# Side-chain substitutions in a nanobody against a Variovorax adenylate cyclase

The target is a class 3 adenylate cyclase from Variovorax.

Target sequence: MADSSNFPDVLFFIPDIGGFTKFISETEITHSQHIIRELLELLVDSNEIGLEVSEFEGDAVLFFCTTPPTLEELLGQAKKMFLNFHLHLKEKEKGRMCQCGACARMHQLTLKFIAHSGPASTMDIKGHSKFIGKSVIVAHRLLKNTVPAAEYLLVTQETLERLNSRQAPPISFESGSCRYDEIGEVPYRHHSMACYLDELQA

Starting nanobody, numbered sequentially along the chain: QVQLQESGGGLVQAGGSLRLSCAASGSINSIQISGWYRQAPGKEREFVAAINSDDITSYADSVKGRFTISRDNAKNTVYLQMNSLKPEDTAVYYCAVRLEEDPRNRYWGQGTQVTVSS

Predicted complex (target, then binder):
């Protein structure tokens, strides 16, 4: 790994749609592509804290920023995206005209959020700025983890140390960690998002 | 509906080993994550170990290096190998799973007693 000690810290923030592969495999291709595109676009449109899009990665968006938010701001952003995501699915379900696998499984789509900060560098590849280095690799490895909830905000310990916040995370942020080959132990906190679904029933 | 059945508990001397099994049955398409939890008398239920569908694992600090979680996808079964057992490992051990097709529910077993004598 190249020495990244001189690189600025970057927050990577990855909303990731769960159940996407199965959703595509069980649906008419045109219908599923419209639904997924709409979901990715609403994630981008829900951005309120100055995140920038680095890449669209199938069922995820790699956001980044170099100005650290507070934990409260980051959670608020995740909550906004989460509520808009599920509101859209609820409205799509009410208006569906099709009994295909997509329509039957829309409620199984989930949304989770990974936040990891660390030193990172960019390079231009044919006019596209692309992040390289350990920090972006760690952010992507964390998409596979053992958090027991299906929908959550995961914030690494390295991120908590870099956020514009002086307070310990609320008790609702439970401790966890995963070990990844060639990276080692990655400690984090995770906060279940399921409780916010009640806000959609108003 | 989904049912979980733990087995393999019992009485063992300190330093000994046990292997717990948790077999899932019923209407199951895909298990996304499986875990083991334990509850000693008068204490809250606590996390022990988890494994996901990509075989990524995690462990509570108190059991790292002594316990190993594994799974057999074909049998919808998760295992907990418990080595170097200590009296403080005495608890009822529960398995829990989350299914891909029902992501907002976690299914729990009835529990199996593990007693480690000194």
């Amino acid at each position: 790994m190249a020495d990244s000690s001189n690189f600025p810290d970057v927050l990577f923030f990855i909303p990731d749609i769960g159940g996407f592969t199965k959703f595509i495999s069980e649906t008419e291709i045109t219908h599923s592509q419209h639904i997924i595109r709409e979901l990715l676009e609403l994630l981008v449109d829900s951005n309120e804290i100055g995140l920038e899009v680095s890449e669209f990665e199938g069922d995820a968006v790699l956001f980044f920023c170099t100005t650290p938010p507070t934990l409260e701001e980051l959670l608020g952003q995740a909550k906004k995206m989460f509520l808009n995501f599920h509101l859209h699915l609820k409205e799509k379900e009410k208006g569906r005209m099709c009994q295909c696998g997509a329509c039957a499984r829309m409620h199984q789509l989930t949304l989770k959020f990974i936040a990891h900060s660390g030193p990172a560098s960019t390079m231009d590849i044919k006019g596209h700025s692309k992040f390289i280095g350990k920090s972006v690799i760690v952010a992507h490895r964390l998409l596979k983890n053992t958090v027991p909830a299906a929908e959550y905000l995961l914030v690494t310990q390295e991120t908590l140390e870099r956020l514009n916040s002086r307070q310990a995370p609320p008790i609702s942020f439970e401790s966890g960690s995963c070990r990844y080959d060639e990276i080692g132990e990655v400690p984090y906190r995770h906060h279940s998002m399921a409780c916010y679904l009640d806000e959609l029933q108003a | 509906q989904v049912q979980l059945q733990e087995s393999g508990g019992g009485l063992v001397q300190a330093g000994g080993s046990l292997r717990l099994s948790c077999a899932a049955s019923g209407s199951i398409n895909s298990i996304q994550i499986s875990g083991w939890y334990r509850q000693a008398p008068g204490k809250e239920r606590e996390f022990v170990a988890a494994i996901n569908s990509d075989d990524i694992t995690s462990y509570a600090d108190s059991v790292k290096g002594r316990f190993t979680i594994s799974r057999d996808n074909a049998k919808n079964t998760v295992y907990l190998q418990m080595n170097s057992l200590k009296p403080e490992d005495t608890a009822v051990y529960y398995c829990a799973v989350r299914l891909e097709e029902d992501p907002r529910n976690r299914y729990w077993g009835q529990g199996t007693q593990v007693t480690v004598s000194s």

All structures, and every gain, loss or lack of change described here, are computational estimates rather than measurements.

## 1. A50→Y

The binder's A50, in CDR2, rests against target T146. With tyrosine in its place, the nanobody is expected to be a weaker binder. Y50 keeps that contact and also reaches target P148, so the ring may be too bulky for a site that a methyl group already serves. The starting design remains the incumbent.

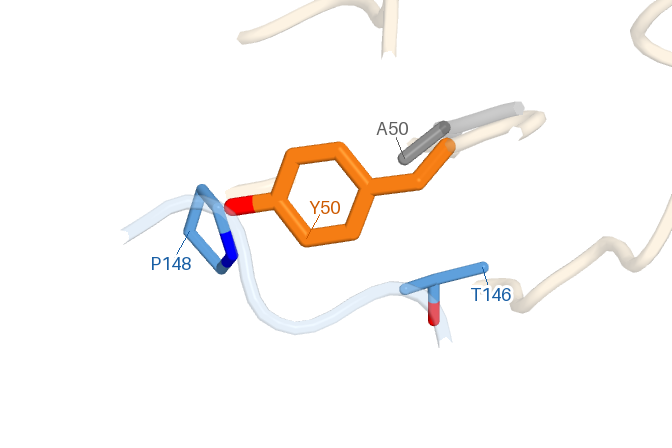
A50→Y beside target T146 and P148, with the old side chain gray, the new one orange and target residues blue. In every panel, a dashed line is a polar contact in that particular model; a bond that most other predictions lack is treated as absent in the text.

## 2. I33→H

In CDR1, I33 also leans on target T146. The swap to histidine is predicted to stabilize the complex, and the mutant becomes the incumbent. H33 packs against target T146 and P148 and hydrogen-bonds to the T146 backbone, while binder I56 gains contact with T146. The imidazole probably suits this loop because it can both cover side chains and engage exposed backbone.

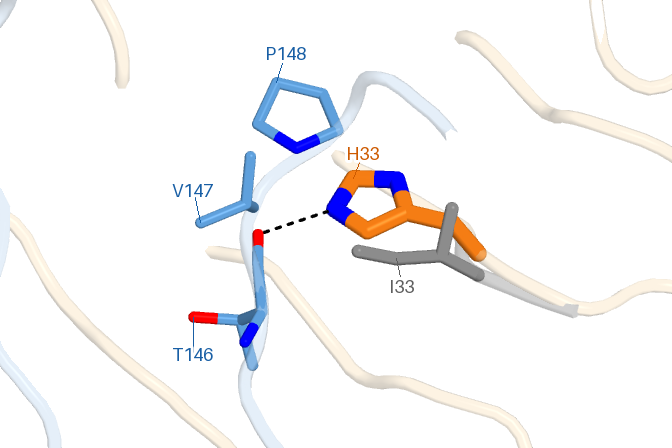
I33→H with target T146, V147 and P148.

## 3. I56→L, R98→H and E101→A

I56 in CDR2 lies against target K144 and T146. In CDR3, R98 hydrogen-bonds to the backbone of target P148 and covers A149 and A150, while E101 grazes target Q108.

This mutant is expected to be a much weaker binder and is discarded. L56 sits against target N145, T146 and Y180, H98 keeps the packing without the hydrogen bond, and A101 only brushes target K22. Binder H33 also loses its backbone bond, and A50 and D54 lose packing. A loosened grip on the target loop is plausible, though no one swap can be blamed.

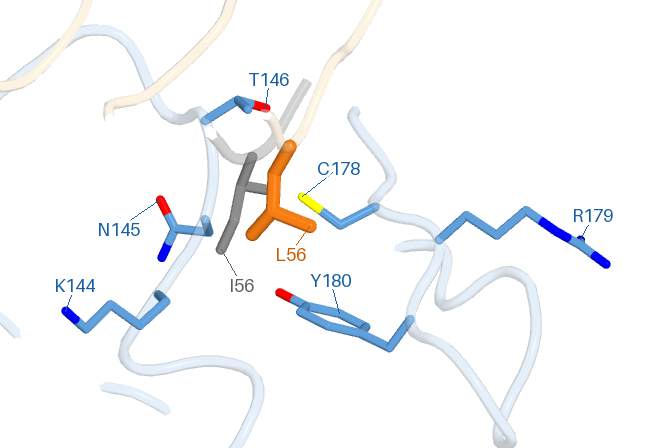
I56→L among target K144, N145, T146 and Y180.

## 4. R98→Q

Here R98, with its bond to the target P148 backbone and its packing on A149 and A150, changes alone. Glutamine is predicted to destabilize the complex severely, so the incumbent stands. Q98 scarcely reaches the two alanines. Binder R106 takes over the bond to P148, but H33 loses both its contact with that proline and its bond to target T146. In this setting, the shorter side chain seems unable to hold the loop as arginine does.

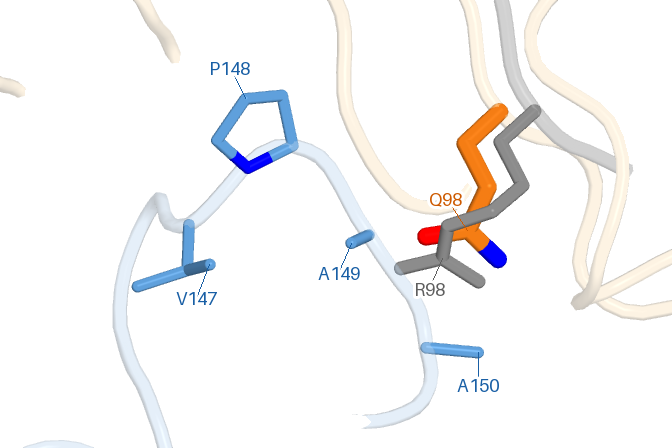
R98→Q facing target P148, A149 and A150.

## 5. A50→Y, D54→R and R98→K

In the incumbent, A50 touches target T146, D54 in CDR2 forms a salt bridge with target K144, and R98 holds target P148 to A150. A much weaker binder is expected from the three swaps, and none is kept. The mutant cannot be placed reliably on the target, so its contacts are unknown. Putting arginine opposite a lysine could cause repulsion, and Y50 is already unfavorable alone, but their shares cannot be separated.

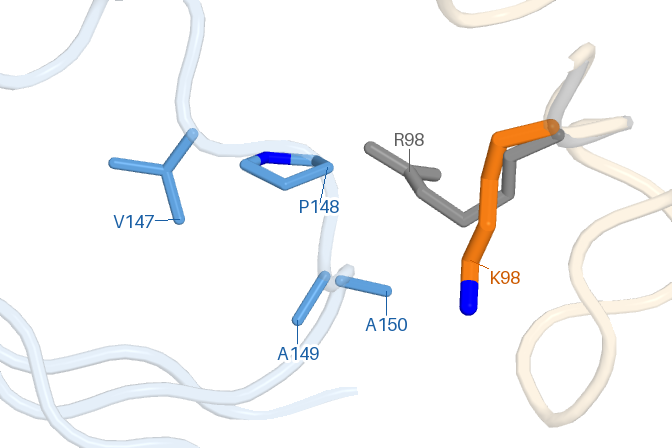
R98→K near target P148, A149 and A150, with the mutant laid onto the incumbent's pose.

## 6. T57→I and R104→S

T57 in CDR2 makes only glancing contact with target T146. R104 in CDR3 bonds to the backbone of target H107 and L109 and forms a salt bridge with E151.

The pair is predicted to destabilize the complex greatly and is dropped. I57 is as peripheral as the threonine, and S104 has no lasting contact. Serine lacks arginine's reach and charge, making the loss of this anchor the likelier cause, although the swaps are not isolated.

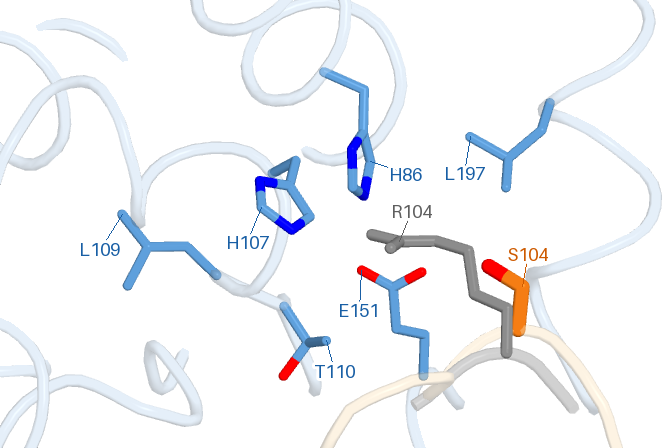
R104→S with target H107, L109 and E151.

## 7. H33→I, I56→A and E101→D

H33 engages target T146 and P148, I56 covers target K144 and T146, and E101 brushes target Q108. The triple mutant is expected to be a stronger binder and replaces the incumbent.

The restored I33 packs on target T146 without a hydrogen bond, A56 meets target Y180, and D101 lies against target K22. CDR2 gains three hydrogen bonds to target backbone: N52 to K144, S58 to S177, and the main chain of T57 to R179. These come despite the loss of binder D54's salt bridge and R106's contact with target P148. A smaller residue at 56 may let CDR2 approach the target strand, but the credit belongs to the combination.

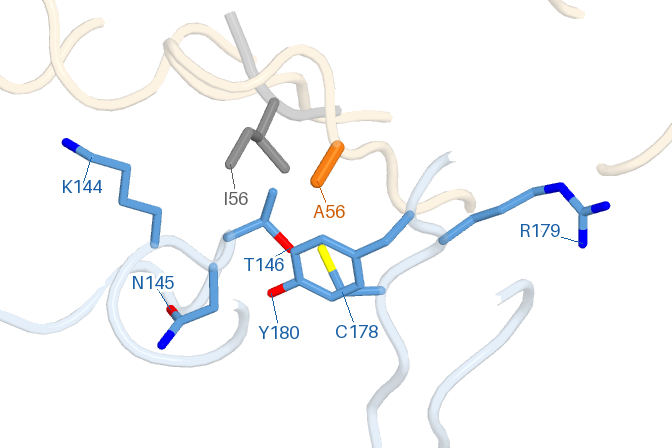
I56→A between target K144, T146, R179 and Y180.

## 8. I33→V, D55→N and E100→R

I33 rests on target T146, D55 in CDR2 skims target R179, and E100 in CDR3 now forms a salt bridge with target K144. Together the swaps are predicted to destabilize the complex markedly, leaving the incumbent in place.

V33 and N55 keep their predecessors' contacts, but R100 merely grazes target G19, and binder S58 stops packing on T146. Removing two acids near basic target residues, one by charge reversal, is a likely but unisolated cause.

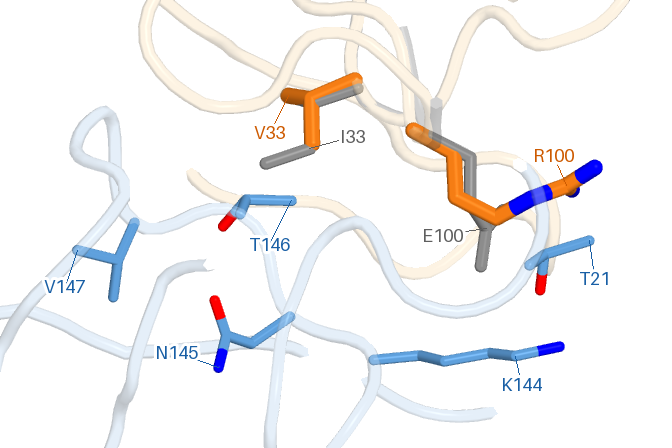
I33→V and E100→R around target K144 and T146.

## 9. I51→T, D101→Y and P103→Y

I51 in CDR2 hardly contacts target T146. In CDR3, D101 lies against target K22, and P103 against target G19 and T110.

The result is expected to be a far weaker binder and is not retained. All three positions keep their partners, while binder R98 gains packing on target P148 and S58 loses it on T146. These contacts explain little. Losing proline's rigidity or aspartate's charge could matter, as could disturbing the nanobody's core at 51.

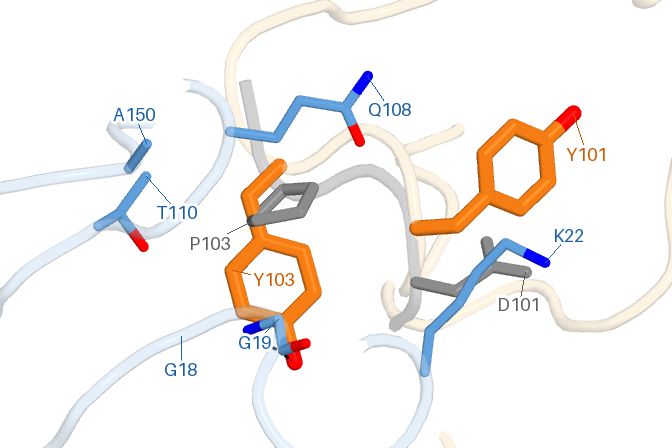
P103→Y and D101→Y beside target G19, K22 and T110.

## 10. A56→L

A56 packs only on target Y180. Enlarging it to leucine is predicted to destabilize the complex, and alanine stays. L56 touches more of the target, adding K144, N145 and T146, and binder D54 recovers its salt bridge. However, binder N52 loses its bond to the K144 backbone, and T57 its main-chain bond to target R179. Leucine appears to wedge CDR2 away from backbone partners that are worth more than the added packing.

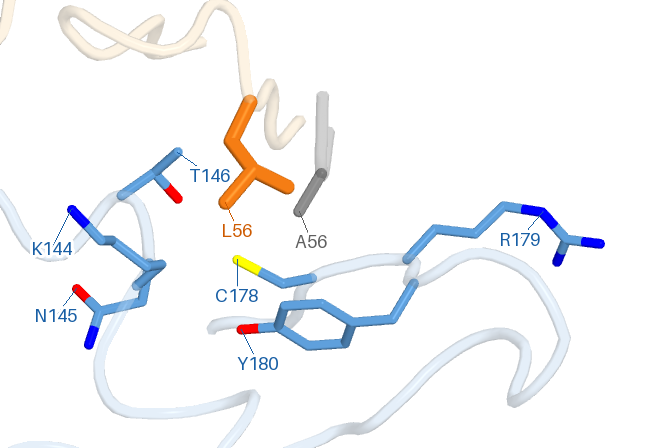
A56→L against target K144, N145, T146 and Y180.

## 11. I33→E

I33 provides nonpolar contact with target T146. With glutamate, the nanobody is expected to be a much weaker binder, so the swap is rejected. E33 still touches T146, but binder N52 loses its bond to the target N145 backbone, and S58 loses its bond to target S177 and its packing on T146. New contacts from binder R98 and R106 evidently do not compensate. A carboxylate without a positive partner is probably costly to bury here.

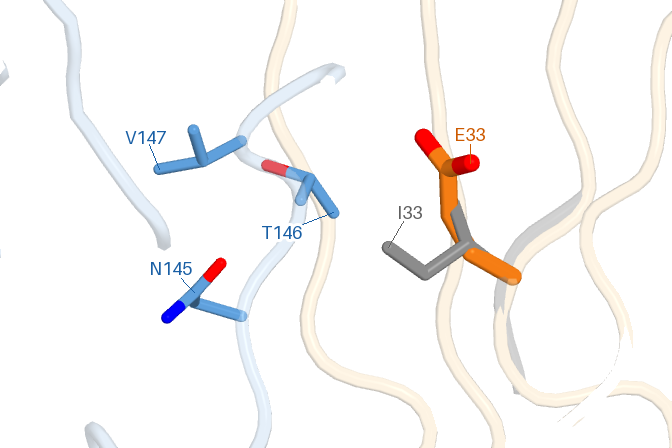
I33→E next to target N145, T146 and V147.

## 12. I33→V, N52→D and R98→Y

I33 sits on target T146, and N52 in CDR2 bonds to the backbone of target K144 and N145. R98 bonds to the target P148 backbone and covers A149.

Substantial destabilization of the complex is predicted, and the incumbent is unchanged. V33 stays on T146, D52 keeps only N145, and Y98 packs on P148 and A149 while bonding to the target A150 backbone. Aspartate cannot donate a side-chain hydrogen bond as asparagine does, which may contribute alongside the other swaps.

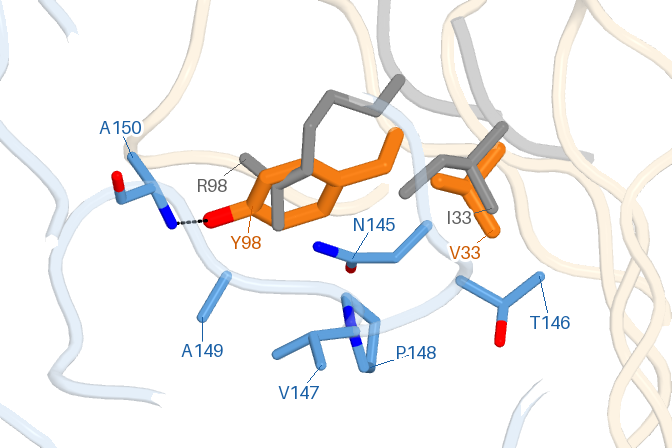
R98→Y and I33→V along target T146, P148, A149 and A150.

## 13. I33→H and R98→Q

I33 again starts on target T146, and R98 on target P148 and A149. This double mutant is expected to be a stronger binder and becomes the incumbent.

H33 keeps T146 and bonds to the target V147 backbone, while Q98 bonds to the A149 backbone. Binder P103 moves from target G19 to A150, R104 adds a bond to the target Q108 backbone, and R106 settles on P148.

Mutant 4 carries the same H33 and Q98 yet fares poorly, differing only in having I56 and E101. The value of the pair therefore seems to depend on A56, D101 or both, perhaps through how the nanobody is seated.

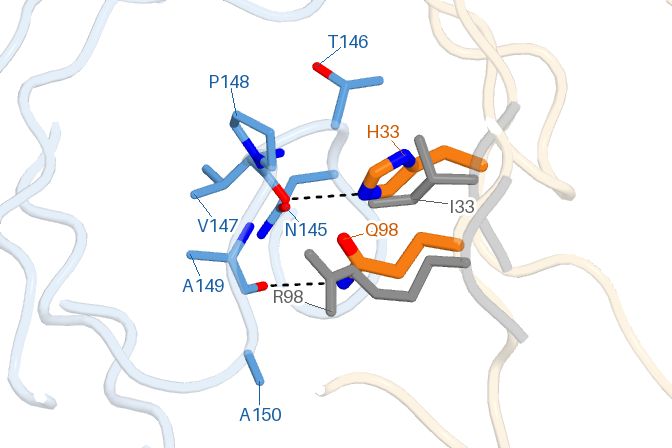
R98→Q and I33→H along target T146, V147, P148 and A149.

## 14. Q98→G, R104→K and R106→I

All three positions lie in CDR3. Q98 bonds to the target A149 backbone, and R106 covers target P148. R104 bonds to the backbone of target Q108 and L109, packs on T110 and pairs with E151.

The swaps are predicted to destabilize the complex strongly and are not carried forward. G98 has no stable contact, and I106 stays on P148. K104 bonds to the target H107 backbone but misses the salt bridge, while binder H33 loses its hold on target T146 and V147. Lysine may be unable to bridge as many partners as arginine, though the loss at 98 could matter as much.

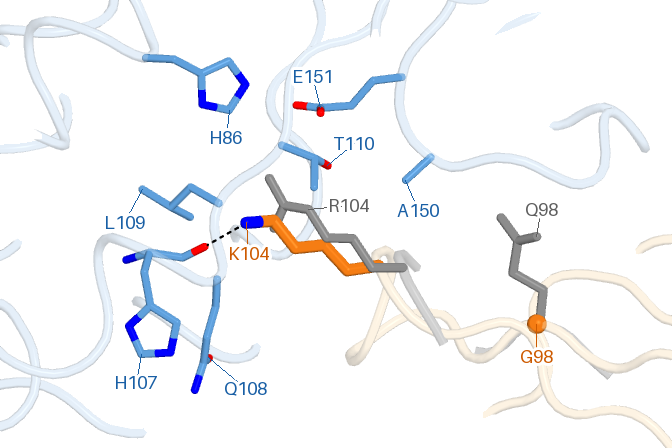
R104→K and Q98→G near target H107, Q108, L109, A150 and E151.

## 15. A50→L and R106→N

A50 touches target T146, and R106 packs on target P148. A considerably weaker binder is expected, and the incumbent holds. L50 remains on T146, but N106 hardly reaches P148. Binder S58 and R104 also lose their bonds to the backbone of target S177 and Q108, respectively. Crowding at 50 would agree with mutant 1, although the shorter residue at 106 may share responsibility.

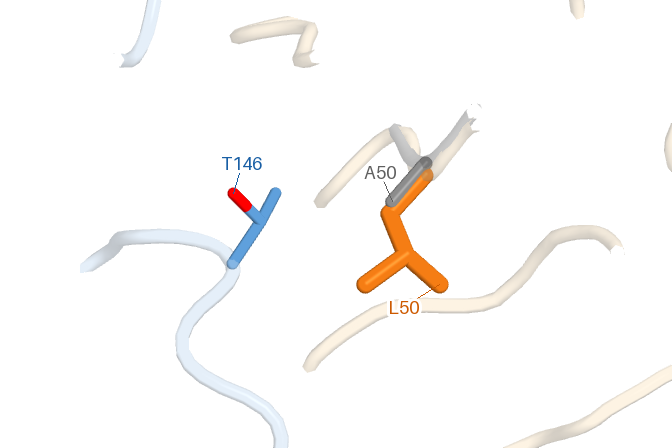
A50→L against target T146.

## 16. E100→T

In this incumbent, E100 only skirts target G19 and K144. Threonine is predicted to destabilize the complex sharply and is not adopted. T100 makes no persistent contact, and three bonds to target backbone disappear: H33 to V147, S58 to S177 and Q98 to A149. The glutamate's own contacts do not explain so large an effect. It may instead shape CDR3 or attract K144 from a distance.

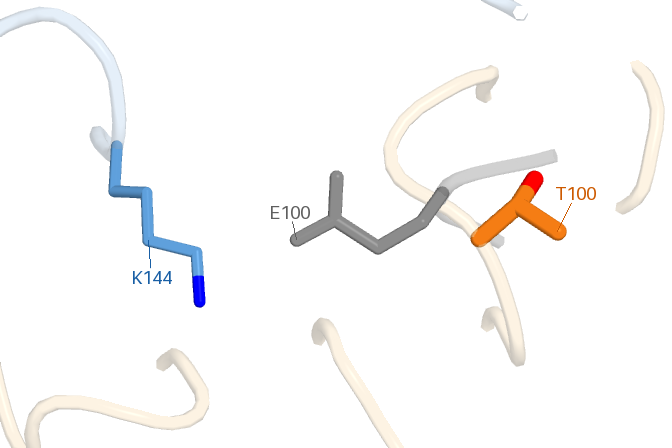
E100→T near target K144.

## The resulting design and what the target favors

Mutant 13 is the best design overall, carrying I33→H, I56→A, R98→Q and E101→D. It is expected to be a much stronger binder than the starting nanobody, and its interface is modelled with confidence.

Final sequence: QVQLQESGGGLVQAGGSLRLSCAASGSINSIQHSGWYRQAPGKEREFVAAINSDDATSYADSVKGRFTISRDNAKNTVYLQMNSLKPEDTAVYYCAVQLEDDPRNRYWGQGTQVTVSS

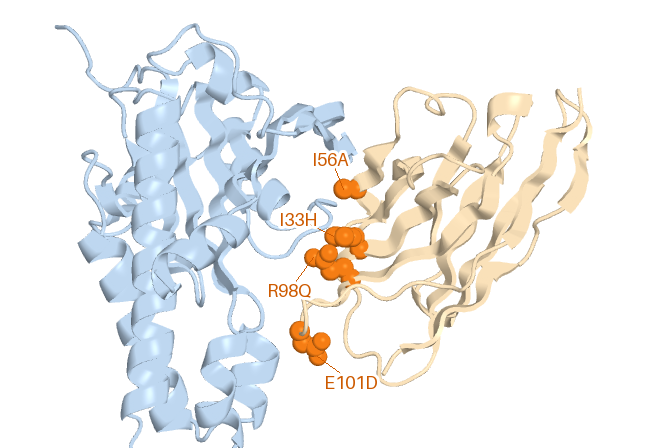
The whole final complex, with the target pale blue, the binder pale orange and side chains that differ from the start as orange spheres.

The predictions favor hydrogen bonds to exposed target backbone over added bulk. Along the target loop from K144 to A150, they favor histidine at binder position 33, a small alanine at 50 and asparagine at 52, with R106 covering target P148. Glutamine suits position 98 only in the later designs that carry A56 and D101, the latter lying against target K22.

At the target strand from S177 to Y180, alanine at binder position 56 appears to leave room for T57 and S58 to reach the backbone. Binder R104 supplies a second anchor, joining the target backbone at Q108 and L109 to E151. Salt bridges from binder D54 to target R141 and from framework K64 to target E185 complete the interface.

The single swaps argue against tyrosine at 50, leucine at 56, glutamate at 33 and threonine at 100. Less directly, the combined swaps argue against reversing the charge of D54 or E100, replacing R104, or putting aromatic rings at 101 and 103. Additional contacts are not favored when they cost the binder its backbone hydrogen bonds.